# A minibinder interface against a Rhodospirillales carrier domain

The target was a carrier domain-containing protein from Rhodospirillales. Both the structures and the verdicts on whether binding rose, fell or held steady came from computation, not measurement.

Target sequence: MENKKSVIPALIEFFHEELGVESAALAVDRSLFKSGLLQSIDFIMTVAFLEEEFVVSIPSEMREADKMDTIAQIAELIGALKP

Starting design: NNSLSSSLESSLKEFDKELERFVKQFNRKYGSKIRMKKAEVSLKGGKVVAEMELKKSDKISEEKAKKYGDLSKDFLVKKKEEALKAAQ

The predicted pose of the binder on its target:
Amino acid sequence: MENKKSVIPALIEFFHEELGVESAALAVDRSLFKSGLLQSIDFIMTVAFLEEEFVVSIPSEMREADKMDTIAQIAELIGALKP
Amino acid sequence: NNSLSSSLESSLKEFDKELERFVKQFNRKYGSKIRMKKAEVSLKGGKVVAEMELKKSDKISEEKAKKYGDLSKDFLVKKKEEALKAAQ
């Protein structure tokens, strides 16, 4: 299945290509930040990527690791913010 | 400030460690595009304020560098506010 603006594939590619995370480590329901797989600085870069790639503005109260701790959670958040 | 000294000092010391780690990791991982030269988070007029000096390379636009800086400041302000509240 190919979707031009699909969040999950784009996020996996970003984590692999820009943040250097092995693709095998990137299950959609695996903890990213609470587990230590990604660090706080990676969270900043992830937010910036998402807002630019999907043309959304993530509310400040949603820019928290416990709300964006899995690829699935992020995809759900971005899907809710898209027009 | 004997009533708050132990808890507050511990929380602020932990925040200072988090800030130092944040800057080190940022520069280690992203330093070829943008370096964080100075970062301080302090109380000014009763408000938590982040101040940050960034040096960008030609590989990243000024707009993107500003965005990374603003998001970093917001994140660090929230972390210090949490540390101060946890000490209360």

The 88-residue binder set two helices against the target. From the first, Phe22, Phe26 and Tyr30 gathered around the target's Ile41, also reaching Ile44 and Met45. From the second, Tyr68, Leu71 and Phe75 extended this hydrophobic cover as far as the target's Val47 and Ala48. Around the edge, binder Lys29, Lys64, Lys67 and Asp74 formed salt bridges with target Asp42, Glu52, Glu51 and Arg63, respectively.

Each round was compared with the baseline, the best design up to that point.

## Contacts along the two helices

Round 1 introduced Y30N in the first helix, and the design ranked far lower. Tyr30 had packed against the target's Ile41 and Met45 and hydrogen-bonded to Asp42. The variant had no reliable predicted pose, probably because small, polar asparagine could not cover those hydrophobic side chains.

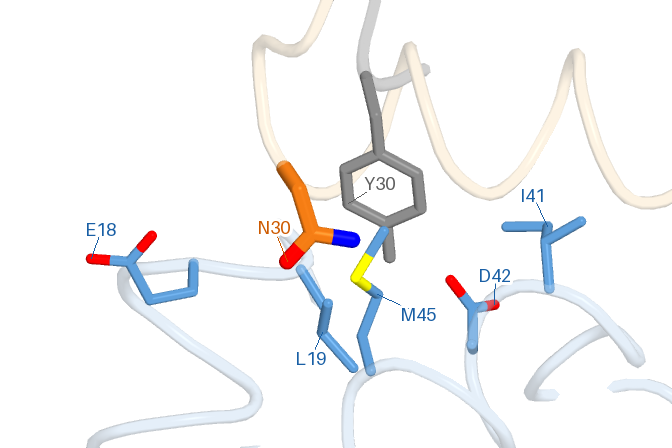
Y30N laid onto the earlier design's pose, with the old side chain in gray, the new one in orange and target Glu18, Leu19, Ile41, Asp42 and Met45 in blue. Each close-up shows one of several predicted models, with close polar atoms joined by dashes; the text goes by what most predictions agree on, which may be fewer bonds.

In round 2, D74V in the second helix ranked lower. Asp74 had formed a salt bridge with the target's Arg63, which uncharged valine cannot do. That loss may explain why the model no longer placed the binder with confidence.

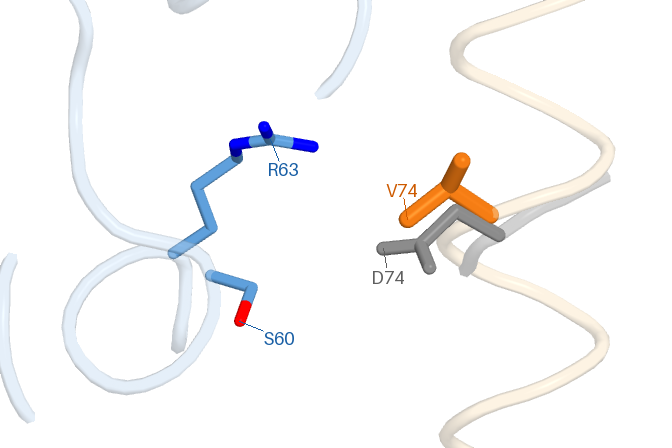
D74V beside target Ser60 and Arg63.

F22T, in round 3, ranked much lower. The ring of Phe22 had rested on the target's Ser40, Ile41 and Ile44. No dependable pose emerged with threonine, which presumably left a gap over the isoleucines and is also less suited to a helix.

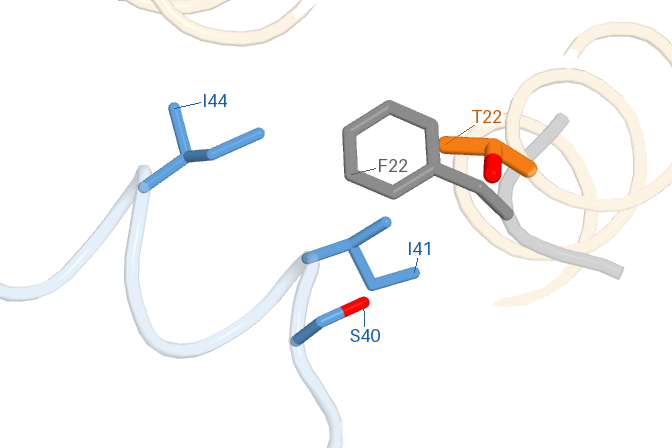
F22T with target Ser40, Ile41 and Ile44.

Round 4 tested K64N, which ranked below the baseline. The salt bridge from Lys64 to the target's Glu52 became a hydrogen bond, while binder Lys67 stopped packing on target Glu51 and binder Phe75 lost touch with target Phe43. Bonding through so short a side chain may have shifted the second helix.

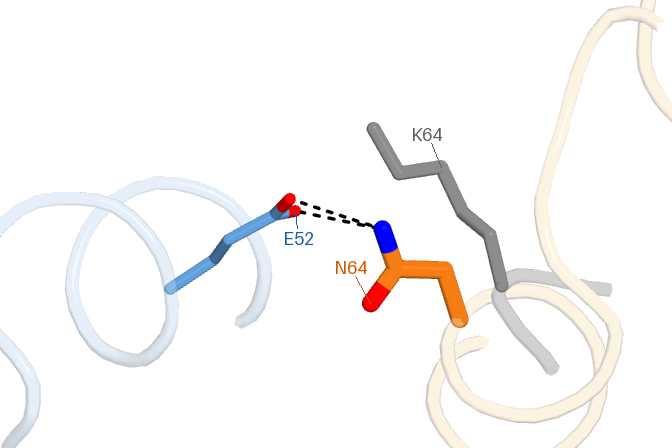
K64N near target Glu52.

With L71M in round 5, the design ranked far lower. Leu71 had sat among the target's Ile44, Val47, Ala48 and Arg63, and the variant's placement was uncertain. Methionine is also hydrophobic, so its longer, unbranched, more flexible shape was the likelier problem.

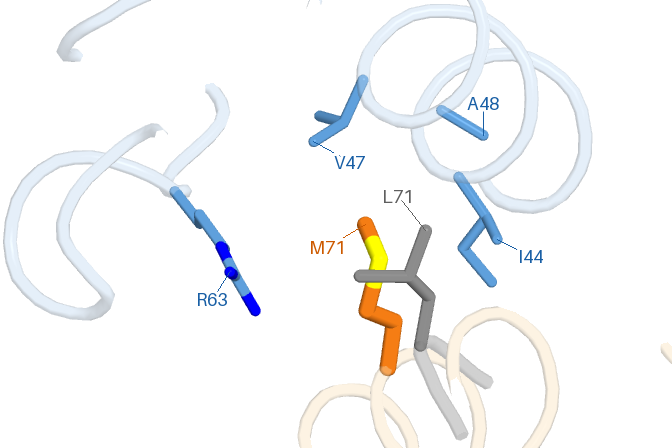
L71M among target Ile44, Val47, Ala48 and Arg63.

Round 6 brought F26Q and a much lower rank. Phe26 had packed on the target's Ile41 and Met45, and the prediction did not settle on a pose without it. A polar amide was probably a poor substitute for a ring on this greasy surface.

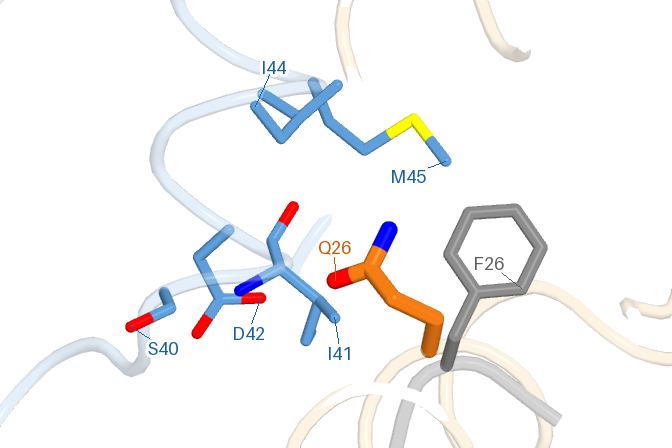
F26Q laid onto the earlier design's pose, with target Ser40, Ile41, Asp42, Ile44 and Met45.

## The second helix's tail and the central patch

In round 7, L84I ranked higher and became the baseline. Neither residue at this position, near the end of the second helix, made steady contact with the target. The contacts did not explain the gain, though packing within the binder may have changed.

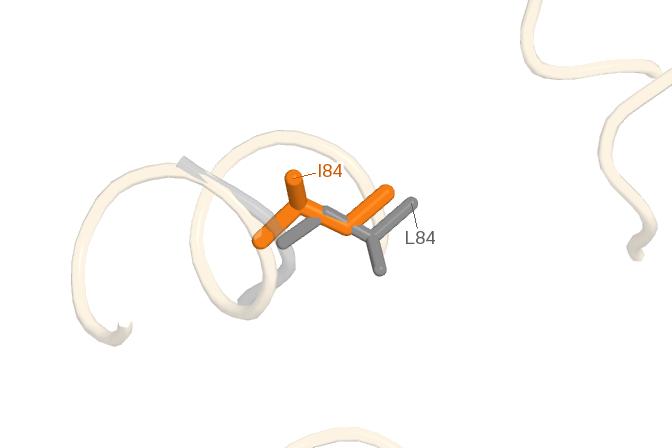
L84I, with no target residue close enough to be drawn.

Round 8 combined Q25Y/K67R, which ranked far lower. Gln25 had touched the target's Ile41; tyrosine kept that contact, reached Gln39 and hydrogen-bonded to Asp42. Arg67 retained the salt bridge to target Glu51 but lost the lysine's packing on Ala48 and Glu51 and lay near the like-charged Arg63. Binder Phe22 also lost its contact with target Ser40, as did Lys29 with Ile41. Repulsion and disturbed packing may have outweighed the new contacts, but neither mutation was tested alone.

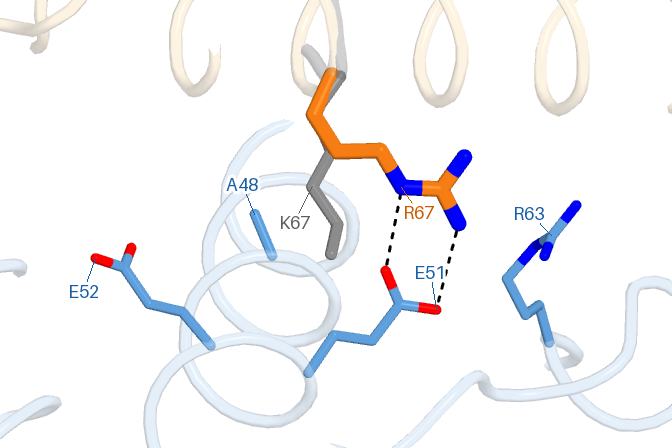
K67R with target Ala48, Glu51, Glu52 and Arg63.

Y30W/L71D, in round 9, ranked well below the baseline, a large drop. Trp30 kept the tyrosine's packing on target Leu19, Ile41 and Met45 but not its hydrogen bond to Asp42. Asp71 traded all of the leucine's packing for a salt bridge to target Arg63, which binder Asp74 lost. Binder Lys67 also lost its packing on target Glu51, and Lys78 a hydrogen bond to Ser60. A charge on the hydrophobic patch was a plausible cause, although the tryptophan may have contributed.

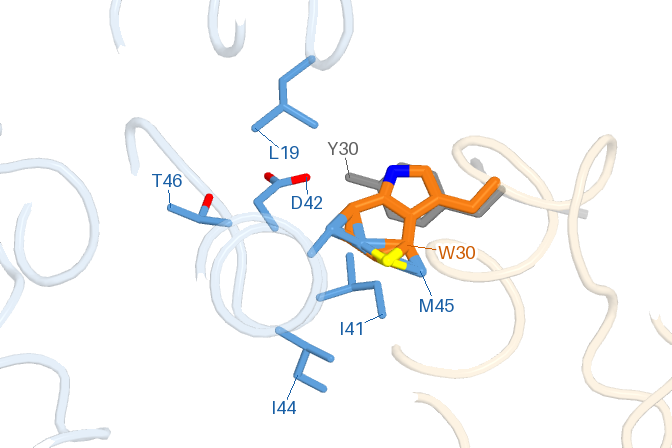
Y30W with target Leu19, Ile41, Asp42, Ile44, Met45 and Thr46.

Round 10 paired Q25K/L71F, and the design ranked much lower. Gln25 had lain against the target's Ile41 and Leu71 against Ile44, Val47, Ala48 and Arg63, but the variant could not be positioned reliably. Phenylalanine may have been too bulky for the leucine's place; the lysine's share was unknown.

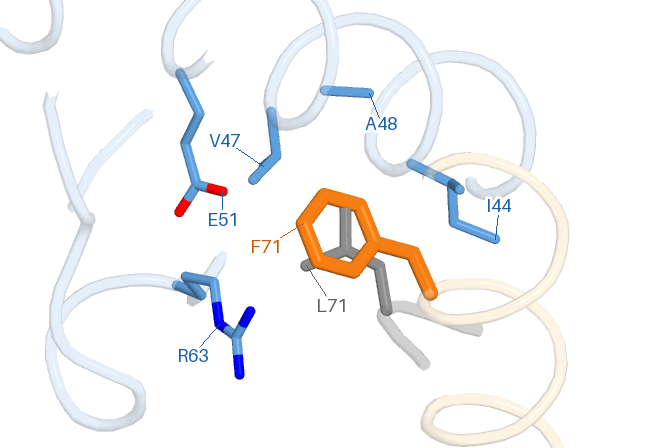
L71F with target Ile44, Val47, Ala48, Glu51 and Arg63.

## Outlying positions, rim and core

A39V/E51K ranked higher in round 11 and was carried forward. These binder positions, in a loop and the third strand, had no steady target contact before or after. Elsewhere, binder Lys78 gained a salt bridge to target Glu64, while Phe22 and Leu71 lost packing on target Ile44, and Lys67 on target Glu51. A more positive binder might suit this acidic target, but the two mutations were not separated.

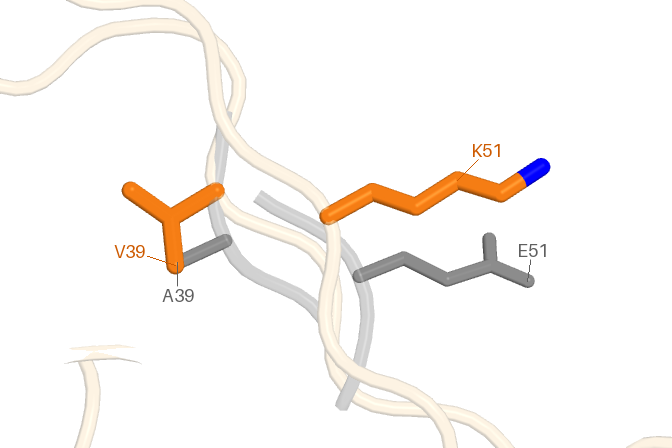
A39V/E51K, with no target residue near enough to be drawn.

In round 12, K64E/K78I ranked far lower. Lys64 had paired with the target's Glu52, and Lys78 had hydrogen-bonded to Ser60 and paired with Glu64, despite lying near Arg63. The variant yielded no trustworthy pose. Either mutation could have been responsible: glutamate would repel target Glu52, and isoleucine could make none of the lysine's polar side-chain contacts.

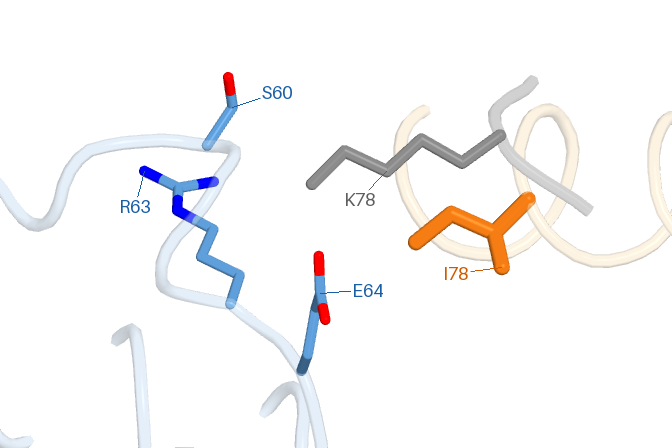
K78I with target Ser60, Arg63 and Glu64.

Round 13 tried L71V, which ranked about level with the baseline and was not adopted. Leucine had been touching the target's Val47, Ala48 and Arg63; valine touched Ile44 and Val47. Binder Phe22 and Ser72 gained packing on target Ile44, and Phe75 on Phe43, while Lys78 was no longer close to target Arg63. The interface apparently adjusted around a smaller branched side chain.

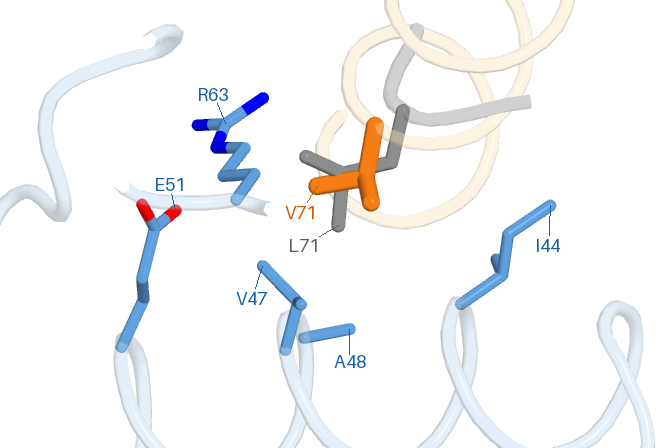
L71V with target Ile44, Val47, Ala48, Glu51 and Arg63.

With S32D/K64Q in round 14, the design ranked higher and replaced the baseline. Position 32, in the first helix, made no steady target contact as either residue. Gln64 only grazed the target's Glu52, with which the lysine had packed and formed a salt bridge. That bridge was evidently dispensable here, but the contacts did not explain the gain or assign it to either mutation.

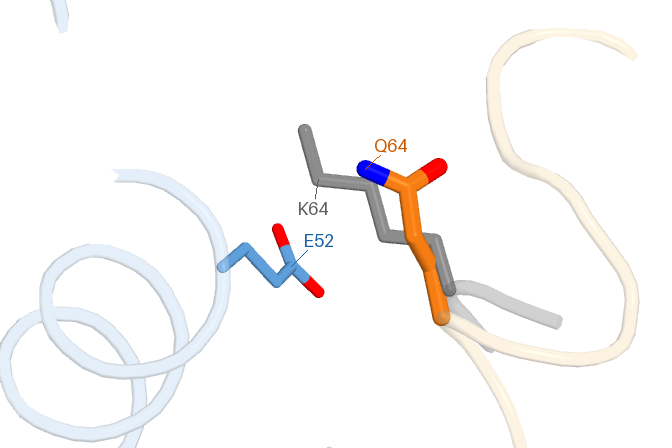
K64Q near target Glu52.

K56I ranked lower in round 15. Neither side chain at this third-strand position steadily touched the target, so the contacts offered no explanation. Losing a positive charge or altering the binder's own fold might have mattered.

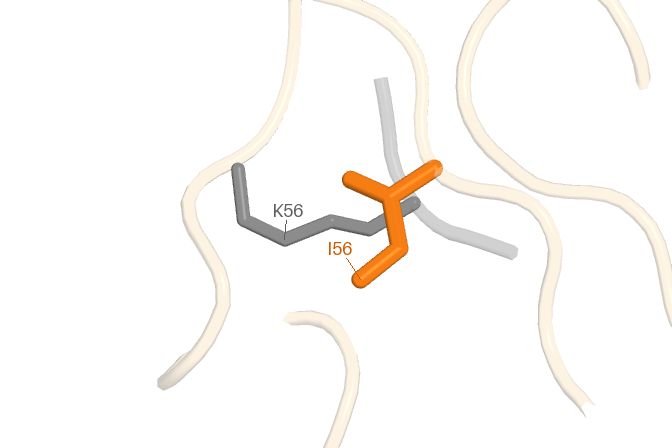
K56I, with no target residue close enough to be drawn.

Round 16 introduced Y30L/K73Q, which ranked about the same and was not kept. Leu30 packed only on the target's Met45, giving up the tyrosine's contacts with Leu19, Ile41 and Asp42. Position 73 had no steady target contact either way. Binder Lys29 gained packing on target Met45, and Tyr68 on Ile44. Meanwhile, Phe26 lost target Met45, Lys29 its hydrogen bond to the Leu19 backbone, and Lys33 its salt bridge to Glu18. The result suggested that hydrophobic bulk at position 30 mattered more than the hydroxyl.

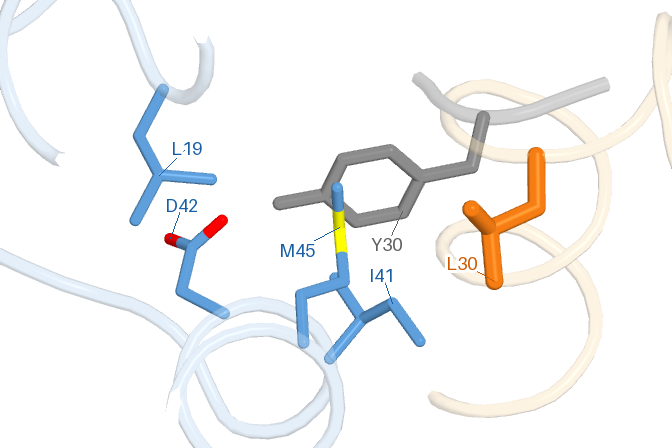
Y30L with target Leu19, Ile41, Asp42 and Met45.

## The resulting interface

The best design came from round 14 and carried S32D/A39V/E51K/K64Q/L84I. It ranked far higher than the start, with a confidently predicted interface, although none of its new side chains made substantial contact with the target.

Final design: NNSLSSSLESSLKEFDKELERFVKQFNRKYGDKIRMKKVEVSLKGGKVVAKMELKKSDKISEEQAKKYGDLSKDFLVKKKEEAIKAAQ

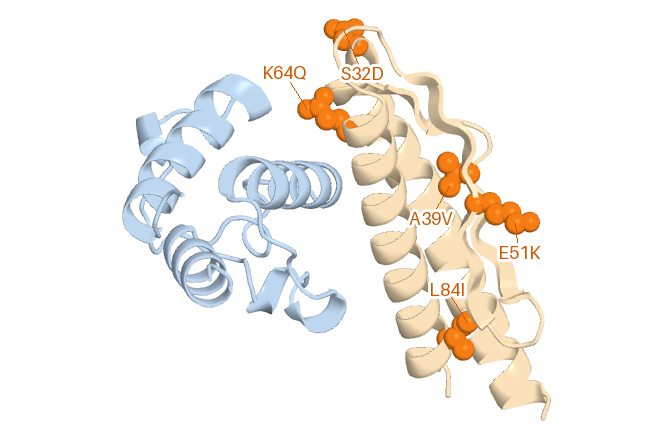
The whole final complex, with the target in pale blue, the binder in pale orange and side chains that differ from the start as orange spheres.

The predictions favored hydrophobic cover over the target's Ile41, Ile44, Met45, Val47 and Ala48. This meant phenylalanine at binder positions 22 and 26, tyrosine or possibly leucine at 30, and a compact branched residue, leucine or valine, at 71. Tyr68 and Phe75 completed the patch but were never varied.

At the rim, the predictions favored an acid at binder position 74 facing target Arg63. The best design also kept Lys29, Lys33, Lys67 and Lys78 opposite target Asp42, Glu18, Glu51 and Glu64, though none was tested alone. Position 64 did not need a charge.

The mutations to avoid, by these predictions, were polar residues at 22, 26 or 30, methionine at 71, valine at 74, asparagine at 64 and isoleucine at 56. With less certainty, because they came in pairs, the same applied to aspartate or phenylalanine at 71, arginine at 67, glutamate at 64 and isoleucine at 78.